# Designing a minibinder for a nucleotidyltransferase domain

The target is a nucleotidyltransferase domain-containing protein from Actinomycetota.

Target sequence: MGSLPVTELRDLLTAHRAAVLDLLARRGAVNPRVFGSVARGDADTASDIDLLIELPGVRPGAELMAVLALAHELSELLGVKVDVVTNRLLRGGLSRAVQDDATPL

Starting binder: MVNLEEHIEELREELRELGVSEERTEELIRAFEIFVNRQRSKFEDNEEAFEEFVRTTMYAVIEYAEEEVEEEKKKQ

Co-folded model of the target and the binder:
Amino acid sequence: MGSLPVTELRDLLTAHRAAVLDLLARRGAVNPRVFGSVARGDADTASDIDLLIELPGVRPGAELMAVLALAHELSELLGVKVDVVTNRLLRGGLSRAVQDDATPL
Amino acid sequence: MVNLEEHIEELREELRELGVSEERTEELIRAFEIFVNRQRSKFEDNEEAFEEFVRTTMYAVIEYAEEEVEEEKKKQ
Repeated sequence: MGSLPVTELRDLLTAHRAAVLDLLARRGAVNPRVFGSVARGDADTASDIDLLIELPGVRPGAELMAVLALAHELSELLGVKVDVVTNRLLRGGLSRAVQDDATPL
Repeated sequence: MVNLEEHIEELREELRELGVSEERTEELIRAFEIFVNRQRSKFEDNEEAFEEFVRTTMYAVIEYAEEEVEEEKKKQ
């Protein structure tokens, strides 16, 4: 007999999906994907939610500020720490491992 | 770990040269620190990639600040 989890972070994302997508869309973010421990299925309630997005046509400095604002807004919405990144901001350091883990929101 | 103090001092100097206010300078430095520190674990074994990421992020903040100063001048 399995016990019910307290609340998985993926279930939290599902419960707030519409609000999450609305926040992303208002800033022009597209192709949102979850990666890291949530995507792998080994997250616990202390884990961060890691989101990979795209911000087409946004200059590097503005892109950085947008992802910081989204991370803050999403963390407030979900009540847990949310980290938001793009491939361009992380360059080669976020390489193949992230892309292999990433699954559509 | 890569020493962020030198990058922070370089960033502060560049922002001051652009005419960014002291208050705004500290806000941008804090944003830089928060973002860079959050991403550290994603680079685990690749210190060279992390150092490049830190520099690229610093230059992105400088570019952003430059645009912000230019936009403020246009609102006169």

Every structure and outcome here is a computed prediction, not a measurement.

## E63D

Problem: The binder's Glu63, in helix 3, forms a salt bridge with target Arg59. Does E63D affect binding?

Solution: It seems to: predicted binding improves, making this variant the running best. Asp63 keeps the bridge, meets target Pro60 and Gly61, and hydrogen-bonds to Gly61's backbone. The shorter acid probably fits this helix tip more closely.

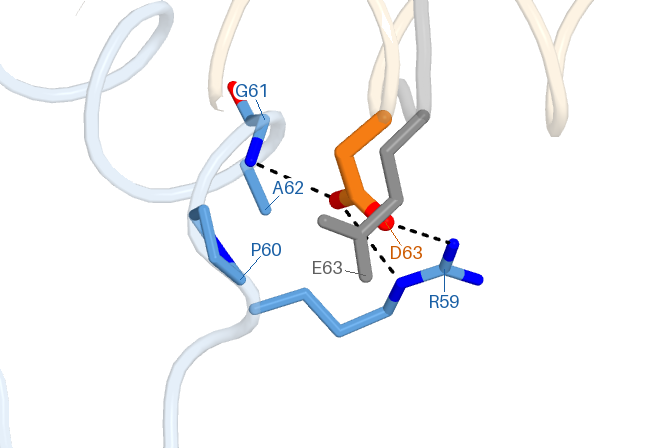
E63D beside target Arg59, Pro60 and Gly61, with the old side chain gray, the new one orange and target residues blue. Dashes in these pictures mark polar contacts in a single prediction; only those that persist from model to model count as bonds in the text.

## Q39E and E67A

Problem: Binder Gln39, in helix 2, grazes target Asp83 and Val85, while Glu67, in helix 3, grazes Arg59. Can I make Q39E and E67A without losing binding?

Solution: No, predicted binding drops sharply, and no reliable pose emerges. Glu39 may repel target Asp83, and Ala67 cannot pair with Arg59, but neither mutation is tested alone.

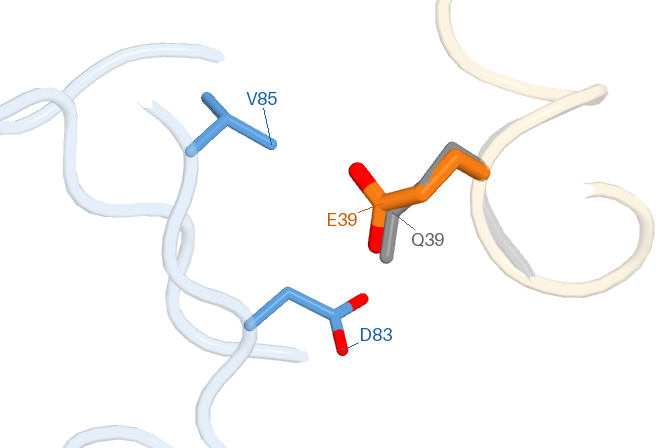
Q39E, laid onto the earlier pose, near target Asp83 and Val85.

## Y59H

Problem: Binder Tyr59, in helix 3, rests against target Pro60. What happens to binding with Y59H?

Solution: It likely falls steeply. His59 makes no lasting contact, and the binder shifts. A smaller, more polar ring probably covers the proline poorly.

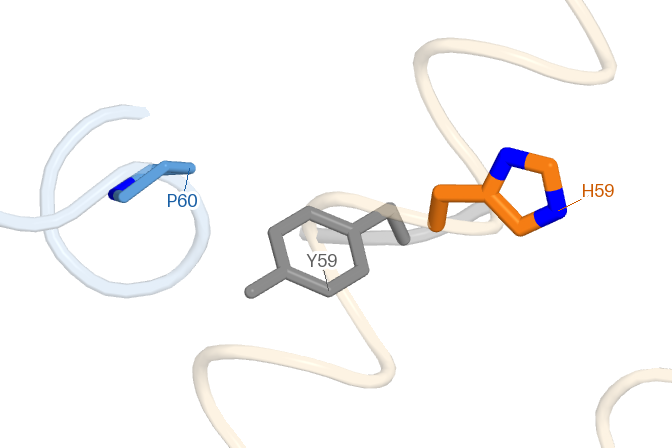
Y59H near target Pro60.

## E66R

Problem: Binder Glu66, in helix 3, has no stable target contact. Does E66R affect binding?

Solution: It seems to: predicted binding weakens. Arg66 finds no partner either, so its contacts don't explain the loss. Positive charge near target Arg59 may be unfavorable.

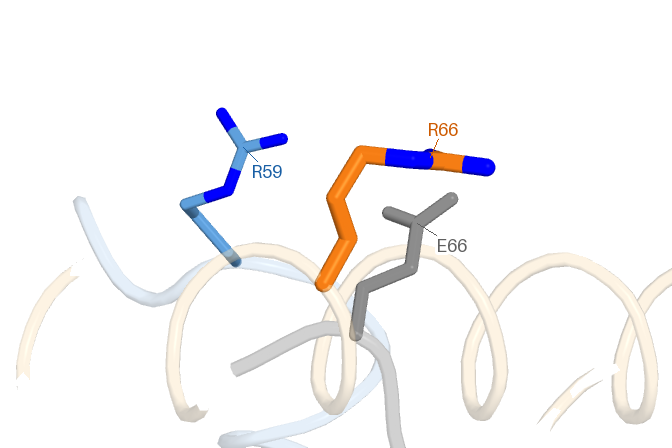
E66R and target Arg59.

## V61W

Problem: Binder Val61, in helix 3, only brushes target Leu64. Can I introduce V61W without losing binding?

Solution: No, binding likely drops. Trp61 presses against Leu64, but binder Phe35 loses its hold on that leucine. The bulky ring may displace a useful neighbor.

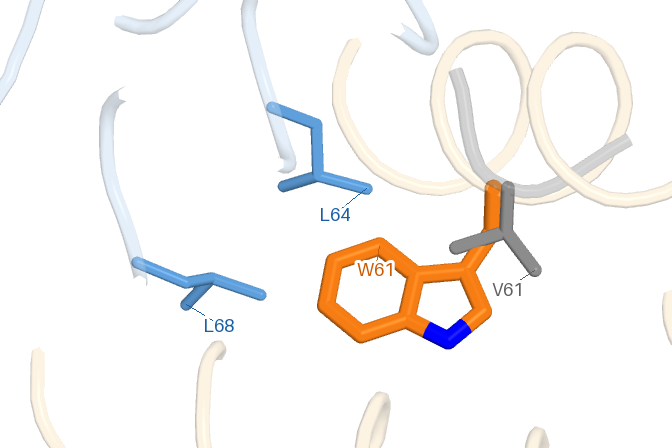
V61W near target Leu64 and Leu68.

## Y64A

Problem: Binder Tyr64, in helix 3, lies across target Gly61 and Met65. What happens to binding with Y64A?

Solution: It likely goes down. The binder shifts, and Ala64 touches target Pro60 instead. A methyl group seems too short to reach Met65.

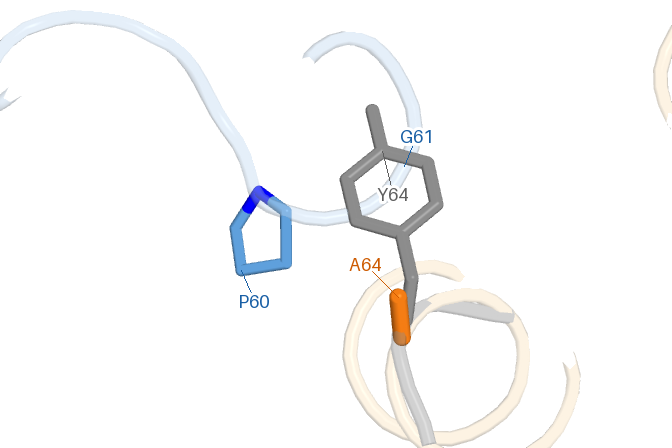
Y64A near target Pro60 and Gly61, with the old binder laid onto the new pose.

## A60F and K75A

Problem: In helix 3, binder Ala60 touches target Pro60 and Leu64, while Lys75 has no lasting contact. Do A60F and K75A affect binding?

Solution: They seem to: predicted binding improves, and this variant becomes the running best. Phe60 keeps both contacts and adds target Glu63, Arg88 and Leu89; Ala75 stays off the interface. Filling this largely hydrophobic patch is a plausible reason, though the mutations are not separated.

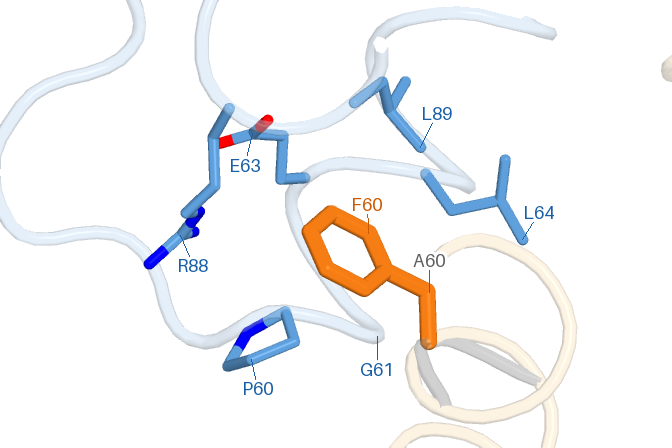
A60F among target Pro60, Glu63, Leu64, Arg88 and Leu89.

## F53V

Problem: Binder Phe53, in helix 3, leans on target Leu89. Can I make F53V without losing binding?

Solution: Yes, binding should improve, and the mutation joins the running best. Val53 meets target Leu90 instead, while binder Phe35 gains Val85 and Leu90. The smaller side chain may let this hydrophobic cluster close more snugly.

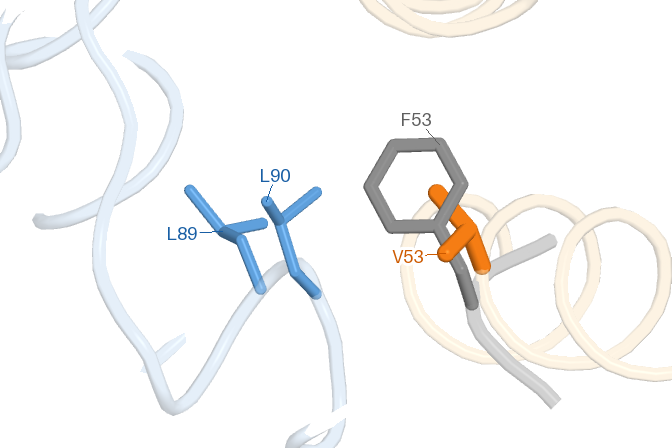
F53V beside target Leu89 and Leu90.

## Y64R

Problem: Binder Tyr64 still covers target Gly61 and Met65. What happens to binding with Y64R?

Solution: It likely stays put, so the running best stands. Arg64 keeps both contacts, its long carbon chain probably substituting for the ring.

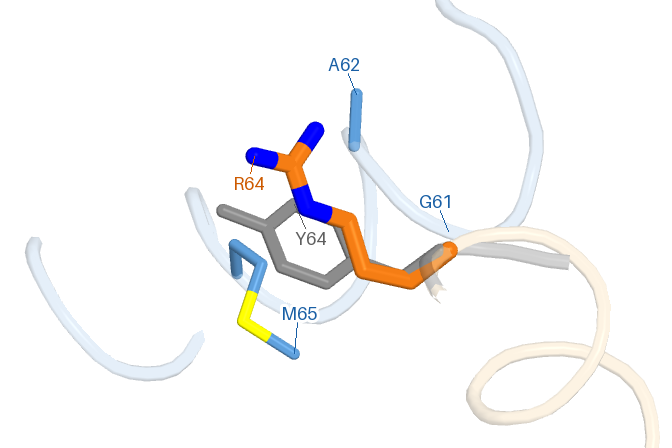
Y64R beside target Gly61, Ala62 and Met65.

## Y59F

Problem: Binder Tyr59 sits against target Pro60. Does Y59F affect binding?

Solution: It isn't predicted to, and Tyr59 stays. Phe59 also covers Pro60, suggesting that the six-membered ring matters and the hydroxyl is dispensable.

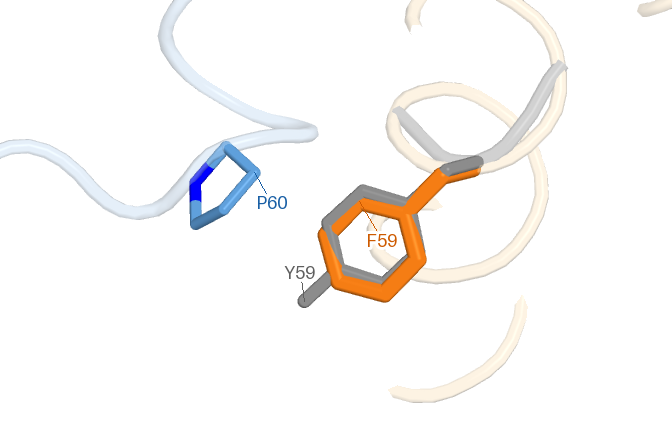
Y59F beside target Pro60.

## Y64T

Problem: Binder Tyr64 contacts target Gly61 and Met65. Can I use Y64T without losing binding?

Solution: No, binding likely drops a great deal. Thr64 reaches only Gly61, and binder Phe35, Gln39 and Val53 lose target Leu90. Like alanine, threonine seems too short for Met65.

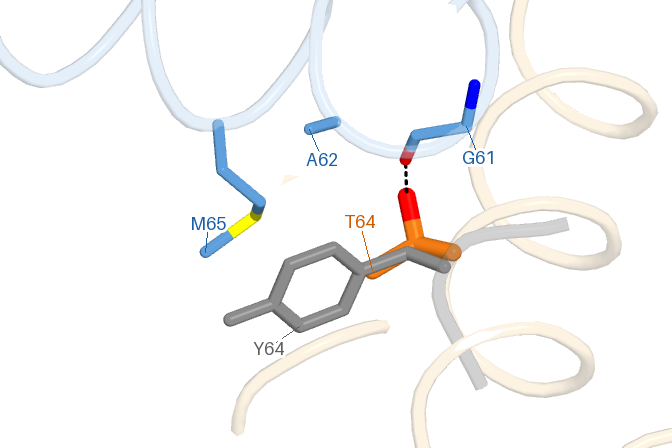
Y64T near target Gly61, Ala62 and Met65.

## Y64F

Problem: Binder Tyr64 spans target Gly61 and Met65. What happens to binding with Y64F?

Solution: It likely holds level, leaving the running best unchanged. Phe64 preserves both contacts, so the hydroxyl apparently adds little.

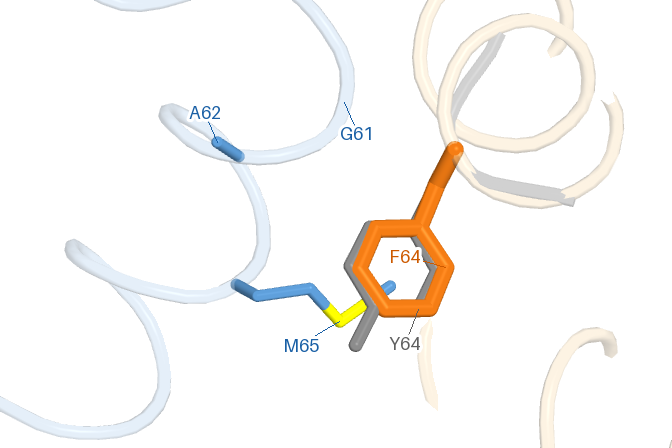
Y64F beside target Gly61, Ala62 and Met65.

## Y64E

Problem: Binder Tyr64 offers target Gly61 and Met65 an uncharged ring. Does Y64E affect binding?

Solution: Not in the prediction, and Tyr64 remains. Glu64 touches both residues too. With either charge tolerated, reach seems to matter most here.

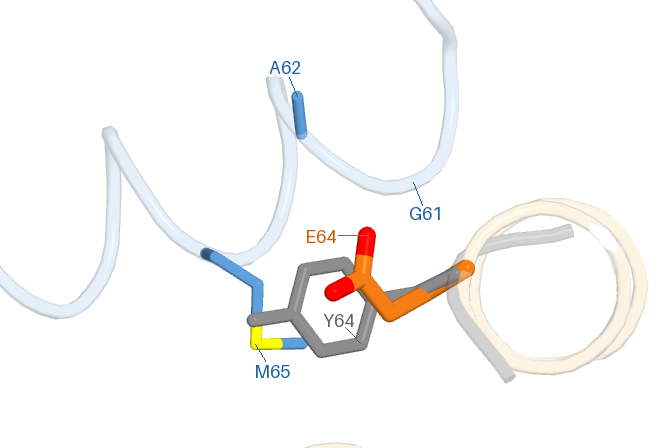
Y64E beside target Gly61, Ala62 and Met65.

## R38Y

Problem: Binder Arg38, in helix 2, lies against target Asp83. Can I make R38Y without losing binding?

Solution: No, binding likely weakens. Tyr38 touches target Lys81 and Asp83, but binder Phe35 loses Leu90. Removing a positive charge beside Asp83 may cost more than the added contact repays.

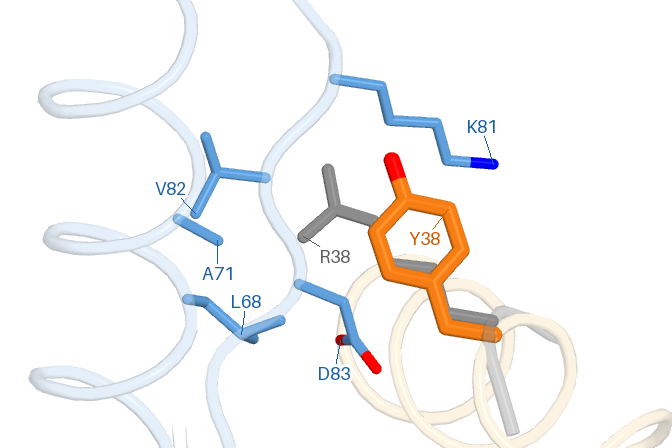
R38Y near target Lys81, Val82 and Asp83.

## I34V and E67D

Problem: Binder Ile34, in helix 2, skims target Leu68, while Glu67 now packs against Arg59 and forms a salt bridge with it. What happens to binding with I34V and E67D?

Solution: It likely stays about the same, and neither mutation is kept. Val34 still skims Leu68, and Asp67 only grazes Arg59. This bridge may be expendable, perhaps because binder Asp63 also pairs with Arg59.

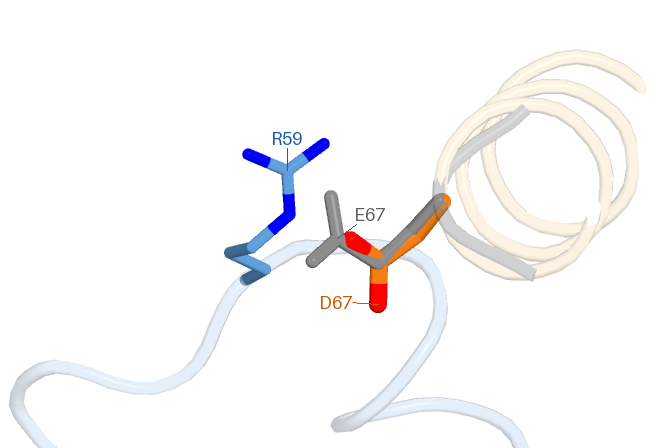
E67D near target Arg59.

## F60E and E67A

Problem: Binder Phe60 nestles among target Pro60, Glu63, Leu64, Arg88 and Leu89, and Glu67 pairs with Arg59. Do F60E and E67A affect binding?

Solution: They seem to: predicted binding weakens. Glu60 forms a salt bridge with target Arg88 and hydrogen-bonds to the backbone of Gly61 and Leu64. However, Ala67 hardly reaches Arg59, and binder Asp63 loses its bridge there too. Charge among the leucines or the lost bridges could be responsible; this variant cannot distinguish them.

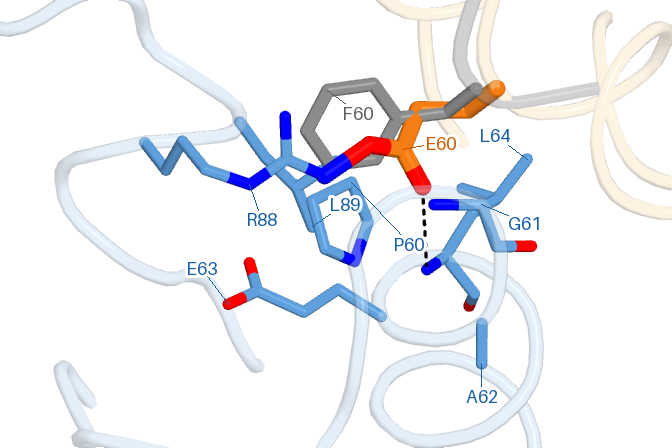
F60E among target Pro60, Gly61, Leu64, Arg88 and Leu89.

## The resulting design

The overall best carries F53V, A60F, E63D and K75A. It is predicted to bind far better than the starting design, with a confidently modelled interface.

Final binder: MVNLEEHIEELREELRELGVSEERTEELIRAFEIFVNRQRSKFEDNEEAFEEVVRTTMYFVIDYAEEEVEEEKKAQ

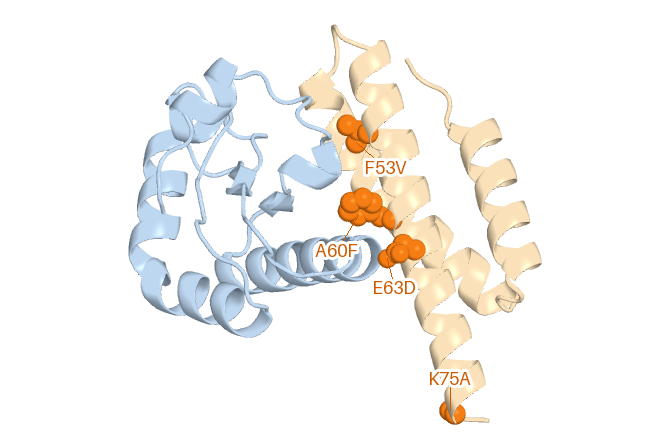
The final complex, with the target pale blue, the binder pale orange and side chains that differ from the start as orange spheres.

## What this target wants

The predictions favor a hydrophobic center. Binder Phe35 covers target Leu64, Val67, Leu68, Val85, Leu89 and Leu90, supported by an aromatic ring at binder position 60 and a compact valine at 53. Binder position 59 suits tyrosine or phenylalanine against target Pro60, while 64 needs enough length to reach target Met65, whatever its charge.

Around that center, they favor complementary polar groups. Binder Asp63 engages target Arg59 and the Gly61 backbone, with Glu67 as a second partner for Arg59. Binder Lys42 pairs with target Asp50 and Asp83, and Gln39 and Arg38 also meet Asp83.

They disfavor short side chains at binder position 64, histidine at 59, tryptophan at 61, arginine at 66 and tyrosine at 38. Acids at 39 or 60 also look risky, though each is tried only alongside E67A.